Client: The target is a Polymerase beta nucleotidyltransferase domain-containing protein from Bacteria, possibly one domain of a longer chain.
Target sequence: MSAMGPFSPDQEKILKSSGIEAVYLFGSRAQGKEGPLSDYDYAVLTKDKGHSKGDPLYEKLYDVFCEISPRTLENDVIDIVFLRDAGLELQFHVIRYGQVLADFDPKSRLRYEAQTTLLYCDYRPILDEFDKTILQRL
The binder is an 85-residue minibinder.
Starting design: SKEIEALLDELEDEADKMGDHAALFVVFQAQAYVDKDKPGPLSEERKRRNLSVIRFHIEAYMREARREGNPLLPKFERLHRLLAN

Computed backbone of the complex, before any changes:
């Protein structure tokens, strides 16, 4: 009964009404490198910057993501990143290696990923990092 | 240039109607490159790198579009020519 698939309709309603445009799973679980104690690392795309762990939105998201994360009684750790407020290297990592769990505004997500990837190339000129994998996952 | 911007607008509309997410990604990336309101002027070196990335993605898209018979291919071929330098 893995909660790694799509959110329930009630959960999607909460996410959409909160201004979430997309949700990613990233980190070891997205890459299949997890152990039993590995964190669940979620990244959320919002329309604008300005979110942090102290934001009331964080607590709301935490409640939703707890419901979809397979957990043990005492060992589950959930981490939530506001993607636009993360450092550029983390943003690119999520874009490149993350799994899209929800895509509520596909054009906004694609524009975000395209712009962030180009900006990353300005900072880190690694042309081969934009290979066919990025285009194929779209 | 105004010709490139108009072509990108046409491609965005057509790709969106087709649900062609790969085309949309490439269009949005090219739009970011040509956008005058982009924060700070790019150095000539950064412009060349950005153009190389965009041309790489256009070429990758065109290879797949050619195999599939994708109707956007002619406009992407035109975009590729307009971004040659």
């Amino acid at each position: 009964m893995s909660a790694m698939g799509p959110f329930s309709p009630d959960q999607e309603k909460i996410l959409k009404s909160s201004g979430i445009e997309a949700v990613y799973l990233f980190g070891s679980r997205a890459q299949g490198k997890e152990g039993p104690l590995s964190d669940y690392d979620y990244a959320v795309l919002t329309k604008d910057k300005g979110h942090s762990k102290g934001d009331p939105l964080y607590e709301k998201l935490y409640d939703v993501f707890c419901e979809i994360s397979p957990r043990t009684l005492e060992n589950d750790v959930i981490d939530i990143v506001f993607l636009r407020d993360a450092g550029l290297e983390l943003q690119f990592h999520v874009i490149r290696y993350g799994q899209v769990l929800a895509d509520f505004d596909p054009k906004s997500r694609l524009r975000y990923e395209a712009q962030t990837t180009l900006l990353y190339c300005d900072y880190r000129p690694i042309l081969d990092e934009f290979d066919k994998t990025i285009l194929q996952r779209l | 240039s105004k010709e490139i911007e108009a072509l990108l607008d046409e491609l965005e509309d057509e790709a969106d109607k087709m649900g062609d997410h790969a085309a949309l990604f490439v269009v949005f990336q090219a739009q970011a490159y040509v956008d005058k309101d982009k924060p700070g002027p790019l150095s000539e070196e950064r412009k060349r790198r950005n153009l190389s990335v965009i041309r790489f993605h256009i070429e990758a898209y065109m290879r797949e579009a050619r195999r599939e018979g994708n109707p956007l291919l002619p406009k992407f071929e035109r975009l590729h020519r307009l971004l040659a330098n």
How does it sit?

Consultant: It lays three helices against the target. On the binder's helix 1, E12 forms salt bridges with target K107 and R111, and D16 forms one with K107. On helix 2, H21 touches L110 and L138 and hydrogen-bonds to the backbone of L138, while L24 rests on L110. F25 lies among E113, A114, I134, L135 and L138, F28 covers K107, L110 and R111, and Q29 meets L118 and the backbone of A114. On helix 3, R46, R49 and N50 gather around target D122, V53 and I54 lean on L118, and F56 and H57 reach D131, F130 and L135. The structures and the binding outcomes alike are computed: plausible estimates from a structure prediction model, with nothing measured.

Client: Step 1 is D16E. D16 holds K107 through a salt bridge. What does the longer acid do?

Consultant: Predicted affinity stays about level, so the starting design remains the incumbent. E16 keeps both the contact and the salt bridge with K107, and binder R46 gains a salt bridge with D122. The likely reason for so little change is that the negative charge is preserved.

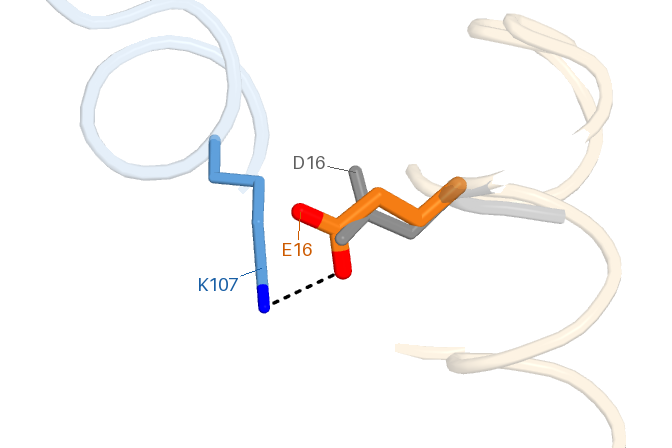
D16E on the binder, with the old side chain in gray, the new one in orange and target residue K107 in blue. Dashes in these pictures mark polar contacts in a single prediction; a bond that most other predictions lack is treated as absent in the text.

Client: Step 2 is R49L, on helix 3. What does R49 do there?

Consultant: It hydrogen-bonds to the backbone of target D122 and lies against P125. With leucine, the design is predicted to bind about as well as before, and the incumbent stands. L49 has no lasting contact of its own, and H21 loses its hydrogen bond to L138 while H57 loses F130. The contacts alone would suggest a loss, so they don't explain the level result.

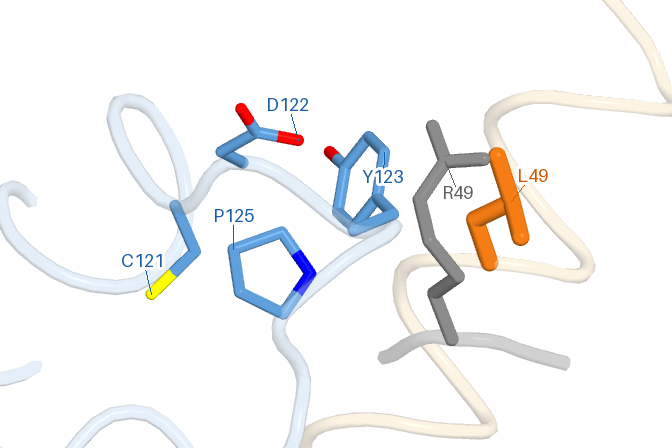
R49L on the binder, shown with target residues C121, D122, Y123 and P125.

Client: Step 3 is F56Y, where the phenylalanine lies against target D131.

Consultant: No real shift in predicted affinity, and F56 stays in the incumbent. Y56 still reaches D131 and adds contact with F130, including a hydrogen bond to its backbone. Tyrosine keeps the aromatic ring, which probably explains why the swap is tolerated; the extra hydrogen bond brings no visible gain.

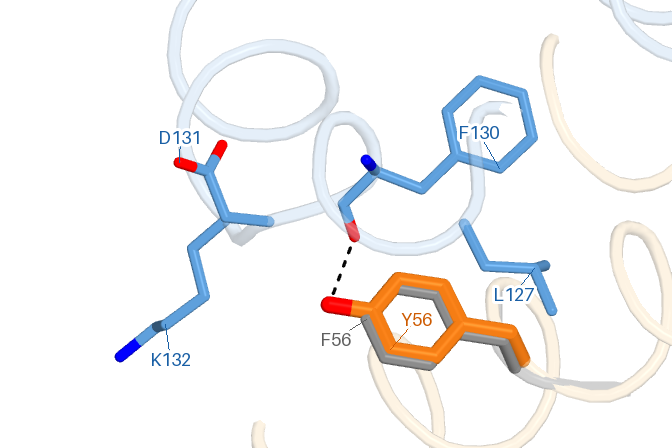
F56Y on the binder, shown with target residues L127, F130, D131 and K132.

Client: Step 4 joins two substitutions, F28I/R49P. One is in the middle of helix 2, the other on helix 3.

Consultant: F28 covers K107, L110 and R111, and R49 holds the backbone of D122. Together the substitutions make predicted affinity fall sharply, and the incumbent is unchanged. The model no longer places the binder reliably, so no new contacts can be read. Proline tends to disrupt helices, which may contribute, but the pair alone cannot say which substitution does the damage.

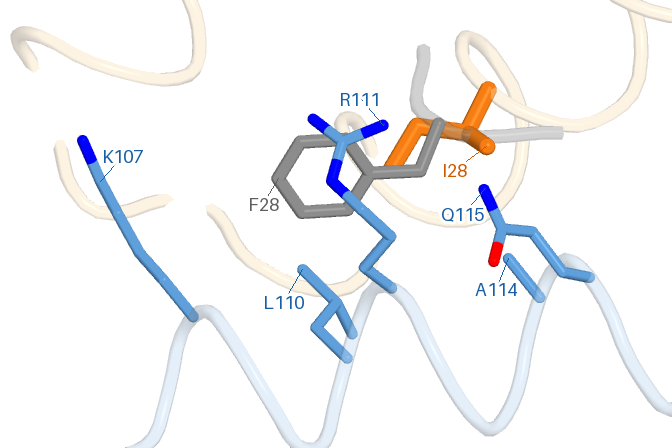
F28I from the double substitution F28I/R49P, shown with target residues K107, L110, R111, A114 and Q115.

Client: Step 5 is F28I by itself, with R49 left in place.

Consultant: The same ring is lost from K107, L110 and R111, and the design is again predicted to bind far worse. The incumbent keeps F28. The placement is unreliable here too, so F28I is enough to cause a large fall without the proline. Isoleucine is nonpolar but smaller and not aromatic, so it probably covers this patch poorly.

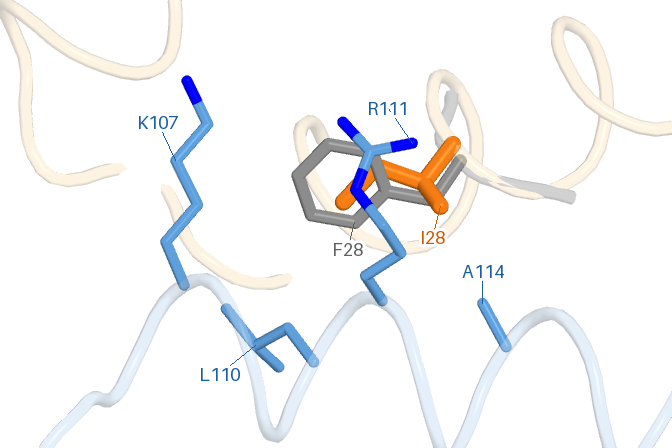
F28I alone on the binder, shown with target residues K107, L110, R111 and A114.

Client: Step 6 is F28E. Two of the three target residues under F28 are basic, K107 and R111. Does an acid suit them?

Consultant: Not by this prediction: affinity falls a long way, and F28 stays. The model gives no dependable pose in which E28 could be seen pairing with either base. The likely reading is that opposite charge does not make up for losing a large nonpolar ring.

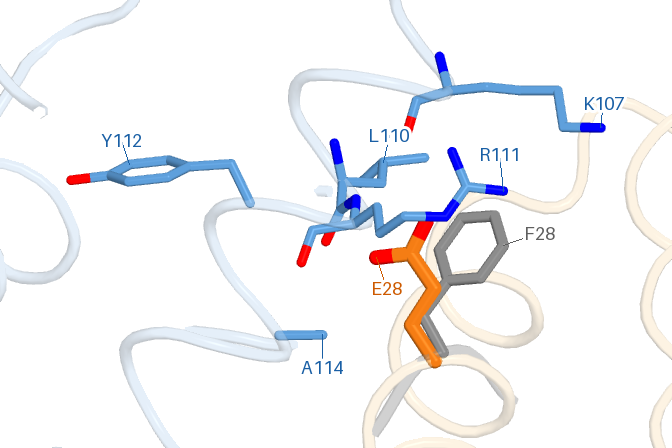
F28E on the binder, laid onto the earlier design's pose, with target residues K107, L110, R111, Y112 and A114.

Client: Step 7 is H21E, at the start of helix 2. H21 touches L110 and L138 and hydrogen-bonds to the backbone of L138.

Consultant: Predicted affinity rises, and H21E is carried forward in a new incumbent. E21 still touches L110 and L138, gives up the backbone hydrogen bond and forms a salt bridge with target R109. Binder R46 also picks up a salt bridge with D122. An acid facing a basic residue is the likely source of the gain.

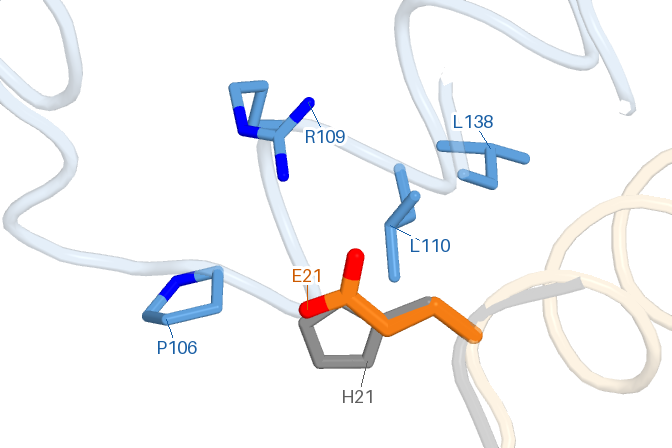
H21E on the binder, shown with target residues P106, R109, L110 and L138.

Client: Step 8 is F25Y, made on that incumbent. F25 now lies among E113, A114, T117, I134, L135 and L138.

Consultant: This one is predicted to bind far worse, so F25 is kept. Y25 holds on to E113 and A114 and hydrogen-bonds to T117, but leaves I134, L135 and L138. Elsewhere, Q31 gains a hydrogen bond to R111, E12 touches K107, and H57 loses L135. These modest changes don't account for so large a fall.

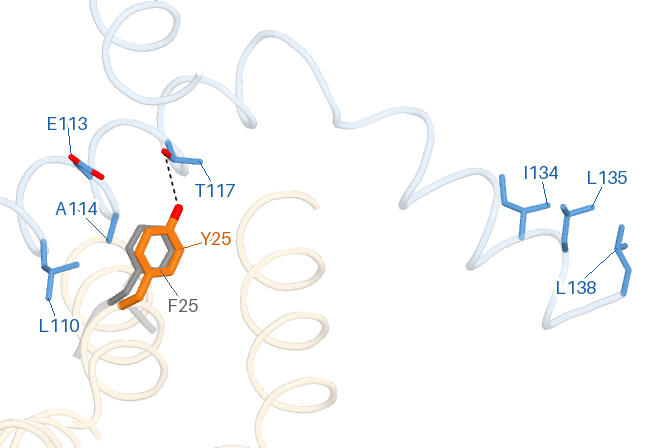
F25Y on the binder, shown with target residues L110, E113, A114, T117, I134, L135 and L138.

Client: Step 9 is F25L/F56K. It changes the same F25, together with the F56 that rests on D131.

Consultant: Predicted affinity drops heavily, and neither substitution is kept. L25 touches only A114 and I134, while K56 stays against D131. Q29 loses its contacts with A114 and L118, and R46 its salt bridge with D122, though N50 gains a hydrogen bond to D122. Leucine's smaller, non-aromatic side chain may fill the F25 site less well, but the two substitutions' shares can't be separated.

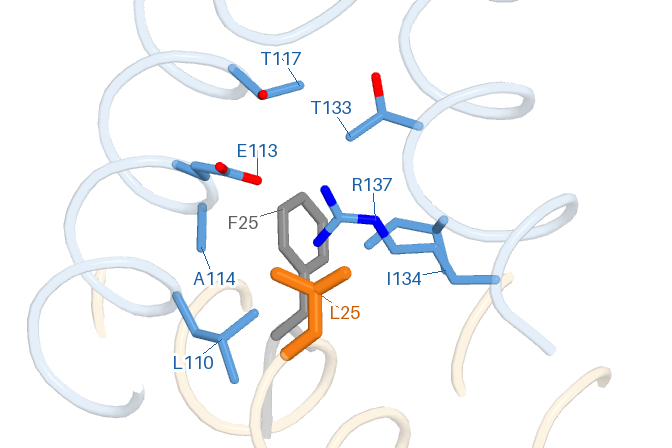
F25L from the double substitution F25L/F56K, shown with target residues L110, E113, A114, T117, T133, I134 and R137.

Client: Step 10 is E12M. E12 is the helix 1 acid with salt bridges to K107 and R111.

Consultant: The design is predicted to bind worse, a plain loss though not among the largest, and E12 remains. M12 makes only slight contact with R111. Methionine carries no charge, so losing both salt bridges is the probable cause.

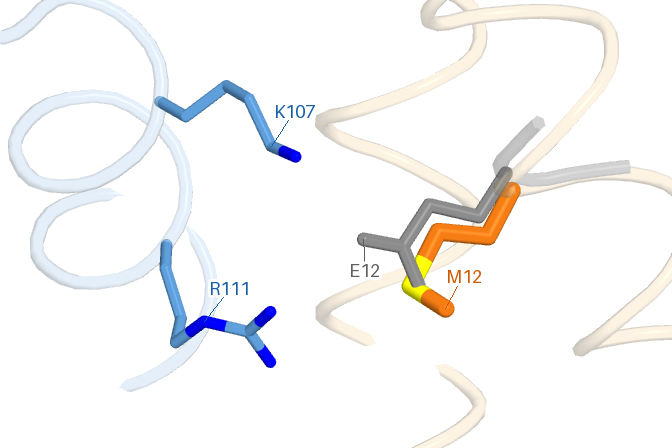
E12M on the binder, shown with target residues K107 and R111.

Client: Step 11 returns to F28E, this time with E21 already in the incumbent. F28 contacts L110 and R111 here.

Consultant: The new background doesn't rescue it. Predicted affinity again falls far, and F28 stays. There is still no trustworthy pose from which to read contacts. As before, a charged side chain seems a poor substitute for the ring, even beside R111.

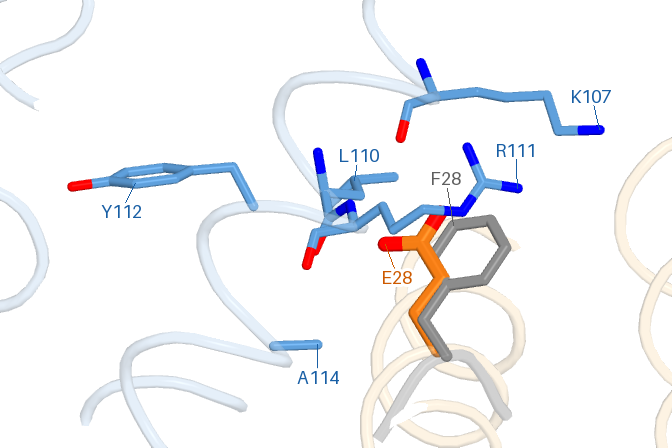
F28E on the H21E background, laid onto the earlier design's pose, with target residues K107, L110, R111, Y112 and A114.

Client: Step 12 is L24F/Q29Y, two larger aromatic side chains on helix 2.

Consultant: L24 rests on L110, and Q29 touches L118 and hydrogen-bonds to the backbone of A114. With both replaced, the design is predicted to bind much worse, and the incumbent holds. The model loses a reliable placement. Extra bulk at a close-fitting surface is a possible reason, but nothing here shows which substitution matters more.

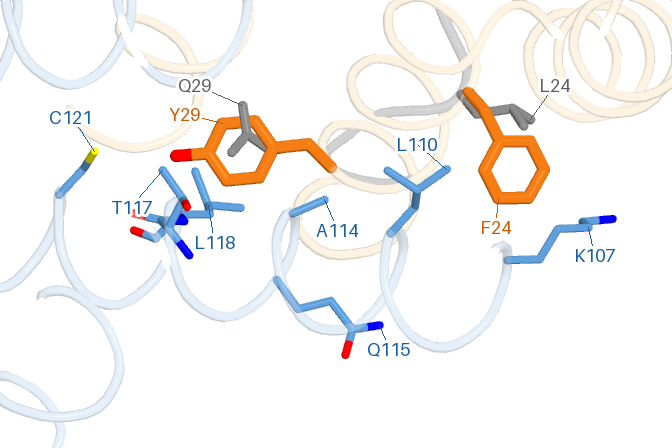
L24F/Q29Y on the binder, laid onto the earlier design's pose, with target residues K107, L110, A114, Q115, T117, L118 and C121.

Client: Step 13 is F25S/H57I. F25 has its wide set of neighbors from E113 to L138, and H57 touches D131 and L135.

Consultant: A large predicted fall, with both original residues retained. Neither new side chain can be placed with confidence. Serine is small and polar, so it probably leaves much of the F25 site unfilled. H57I is not tested alone, so its part stays unknown.

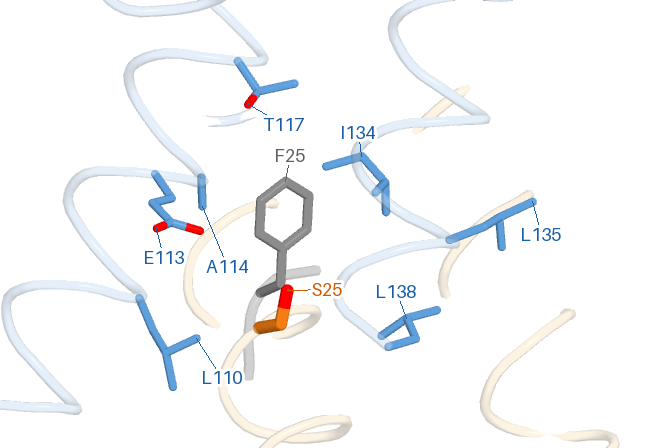
F25S from the double substitution F25S/H57I, shown with target residues L110, E113, A114, T117, I134, L135 and L138.

Client: Step 14 is F28Q, polar but uncharged, in place of the ring over L110 and R111.

Consultant: Predicted affinity collapses here as well, and the incumbent keeps F28. Once more the pose is unreliable. Isoleucine, glutamate and glutamine differ in charge and polarity, but all lack an aromatic ring, which is the likeliest common thread.

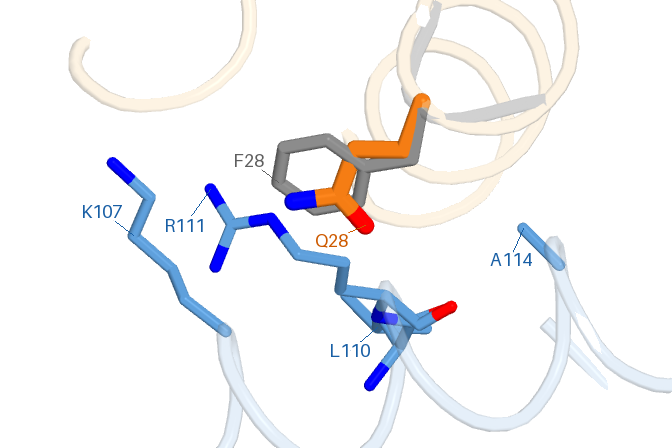
F28Q on the binder, laid onto the earlier design's pose, with target residues K107, L110, R111 and A114.

Client: Step 15 is F25Y/Q31E. F25Y appears again, now alongside a change at Q31, which has no lasting target contact in the incumbent.

Consultant: The pair is predicted to bind better, and both substitutions enter the new incumbent. Y25 has the same contacts as in step 8: E113, A114 and a hydrogen bond to T117. E31 forms a salt bridge with R111, K36 forms one with D122, and N50 hydrogen-bonds to D122, while R46 loses its contact there. Since F25Y alone does badly on the same background, adding Q31E makes the difference beside Y25, probably through its charge. Whether Q31E would help beside F25 is untested.

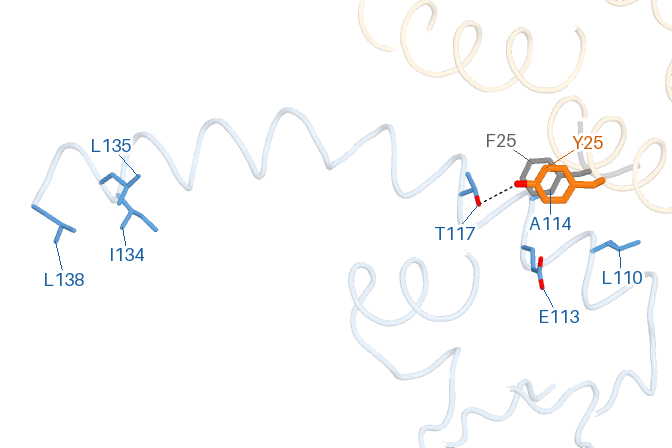
F25Y from the double substitution F25Y/Q31E, shown with target residues L110, E113, A114, T117, I134, L135 and L138.

Client: Step 16 is Q29L. Q29 touches A114 and L118 and hydrogen-bonds to the backbone of A114.

Consultant: Predicted affinity rises again, and L29 is carried forward. L29 keeps its contact with A114 but loses both the hydrogen bond and L118. The contact list is shorter, so it doesn't explain the gain; a nonpolar side chain suiting nonpolar A114 is only a tentative reason.

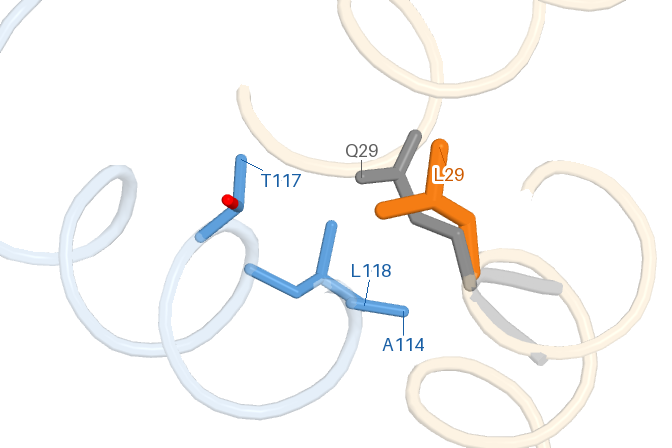
Q29L on the binder, with the old binder laid onto the new pose and target residues A114, T117 and L118.

Client: Step 17 is A32V, a slightly larger side chain where A32 meets Q115 and L118.

Consultant: The design is predicted to bind far worse, and A32 stays. V32 touches the same two residues, but K36 loses its salt bridge with D122 and its hydrogen bond to the backbone of L118. Valine's added bulk may push this part of the interface out of place.

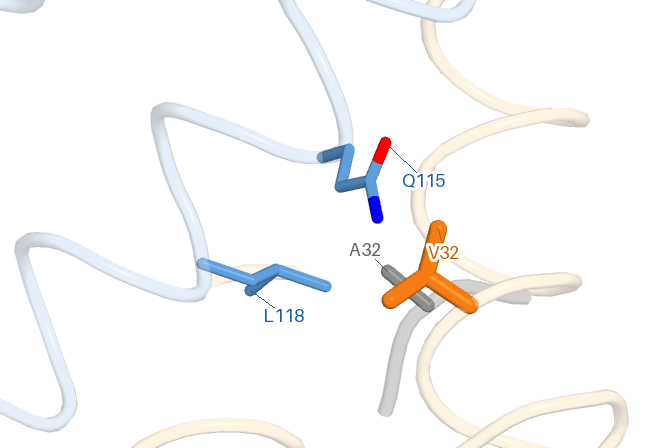
A32V on the binder, shown with target residues Q115 and L118.

Client: Step 18 is D13E/D16E. D13 has no lasting target contact, and D16 has its salt bridge with K107.

Consultant: Predicted affinity falls, and both aspartates stay. E13 still makes no lasting contact, and E16 keeps the salt bridge, so the contacts don't explain the loss. D16E alone is neutral in step 1, but on the starting design, so the blame can't safely be put on D13E.

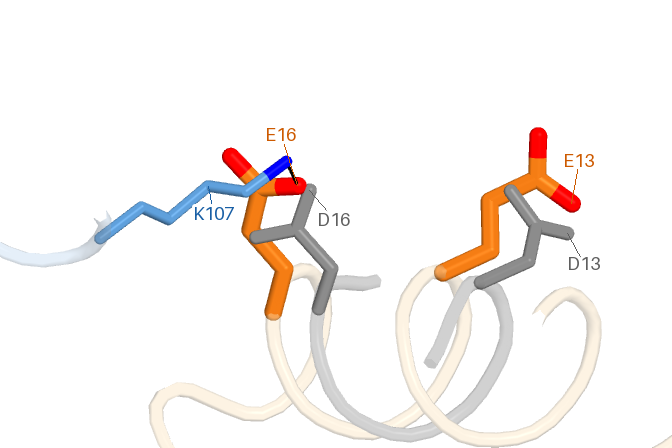
D13E/D16E on the binder, shown with target residue K107.

Client: Which design stands as the overall best, then?

Consultant: The incumbent from step 16, which carries H21E/F25Y/Q29L/Q31E and is predicted to bind far better than the starting design.
Final design: SKEIEALLDELEDEADKMGDEAALYVVFLAEAYVDKDKPGPLSEERKRRNLSVIRFHIEAYMREARREGNPLLPKFERLHRLLAN

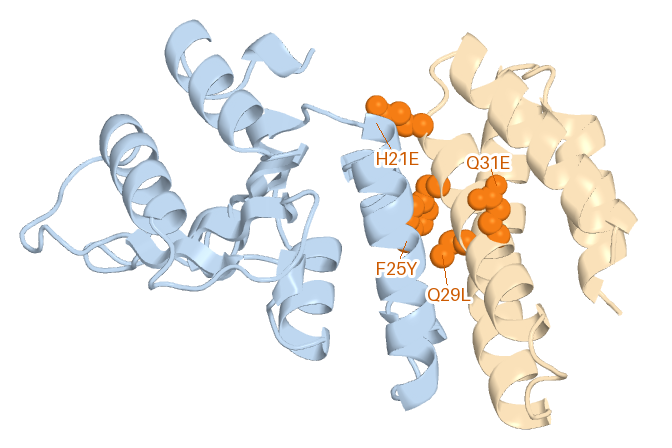
The whole final complex, with the target in pale blue, the binder in pale orange and the side chains that differ from the start as orange spheres.

Client: What does this target want from a binder?

Consultant: The predictions favor a helix that sets aromatic and nonpolar side chains along the target's L110, A114 and L118, with acids beside its basic residues. Position 28 is the clearest case: phenylalanine is favored, and isoleucine, glutamate and glutamine all fail there. Position 25 also favors a ring. Leucine and serine do badly, though each is tested with a second substitution, and tyrosine is favored only together with E31.

Acids are favored at 12, 16, 21 and 31, facing K107, R109 and R111. At 16 either acid keeps the K107 salt bridge, though aspartate is the safer choice given the unexplained loss in step 18. Around target D122, the final model places K36, R46, R49 and N50, so basic or hydrogen-bonding side chains look suitable, yet R49L costs nothing on the starting design, so no single contact there is proven essential.

Position 32 favors small alanine over valine. Position 29 favors leucine over glutamine, while tyrosine there fails in company with L24F, which leaves both of those substitutions in doubt. Position 56 accepts phenylalanine or tyrosine, and lysine is unresolved because it is tried only with F25L.

The things to avoid, as the predictions have it, are replacing the ring at 28, removing the acid at 12 and adding bulk at 32. A substitution can also depend on its partner, as F25Y does, so a failure alone need not rule it out in combination.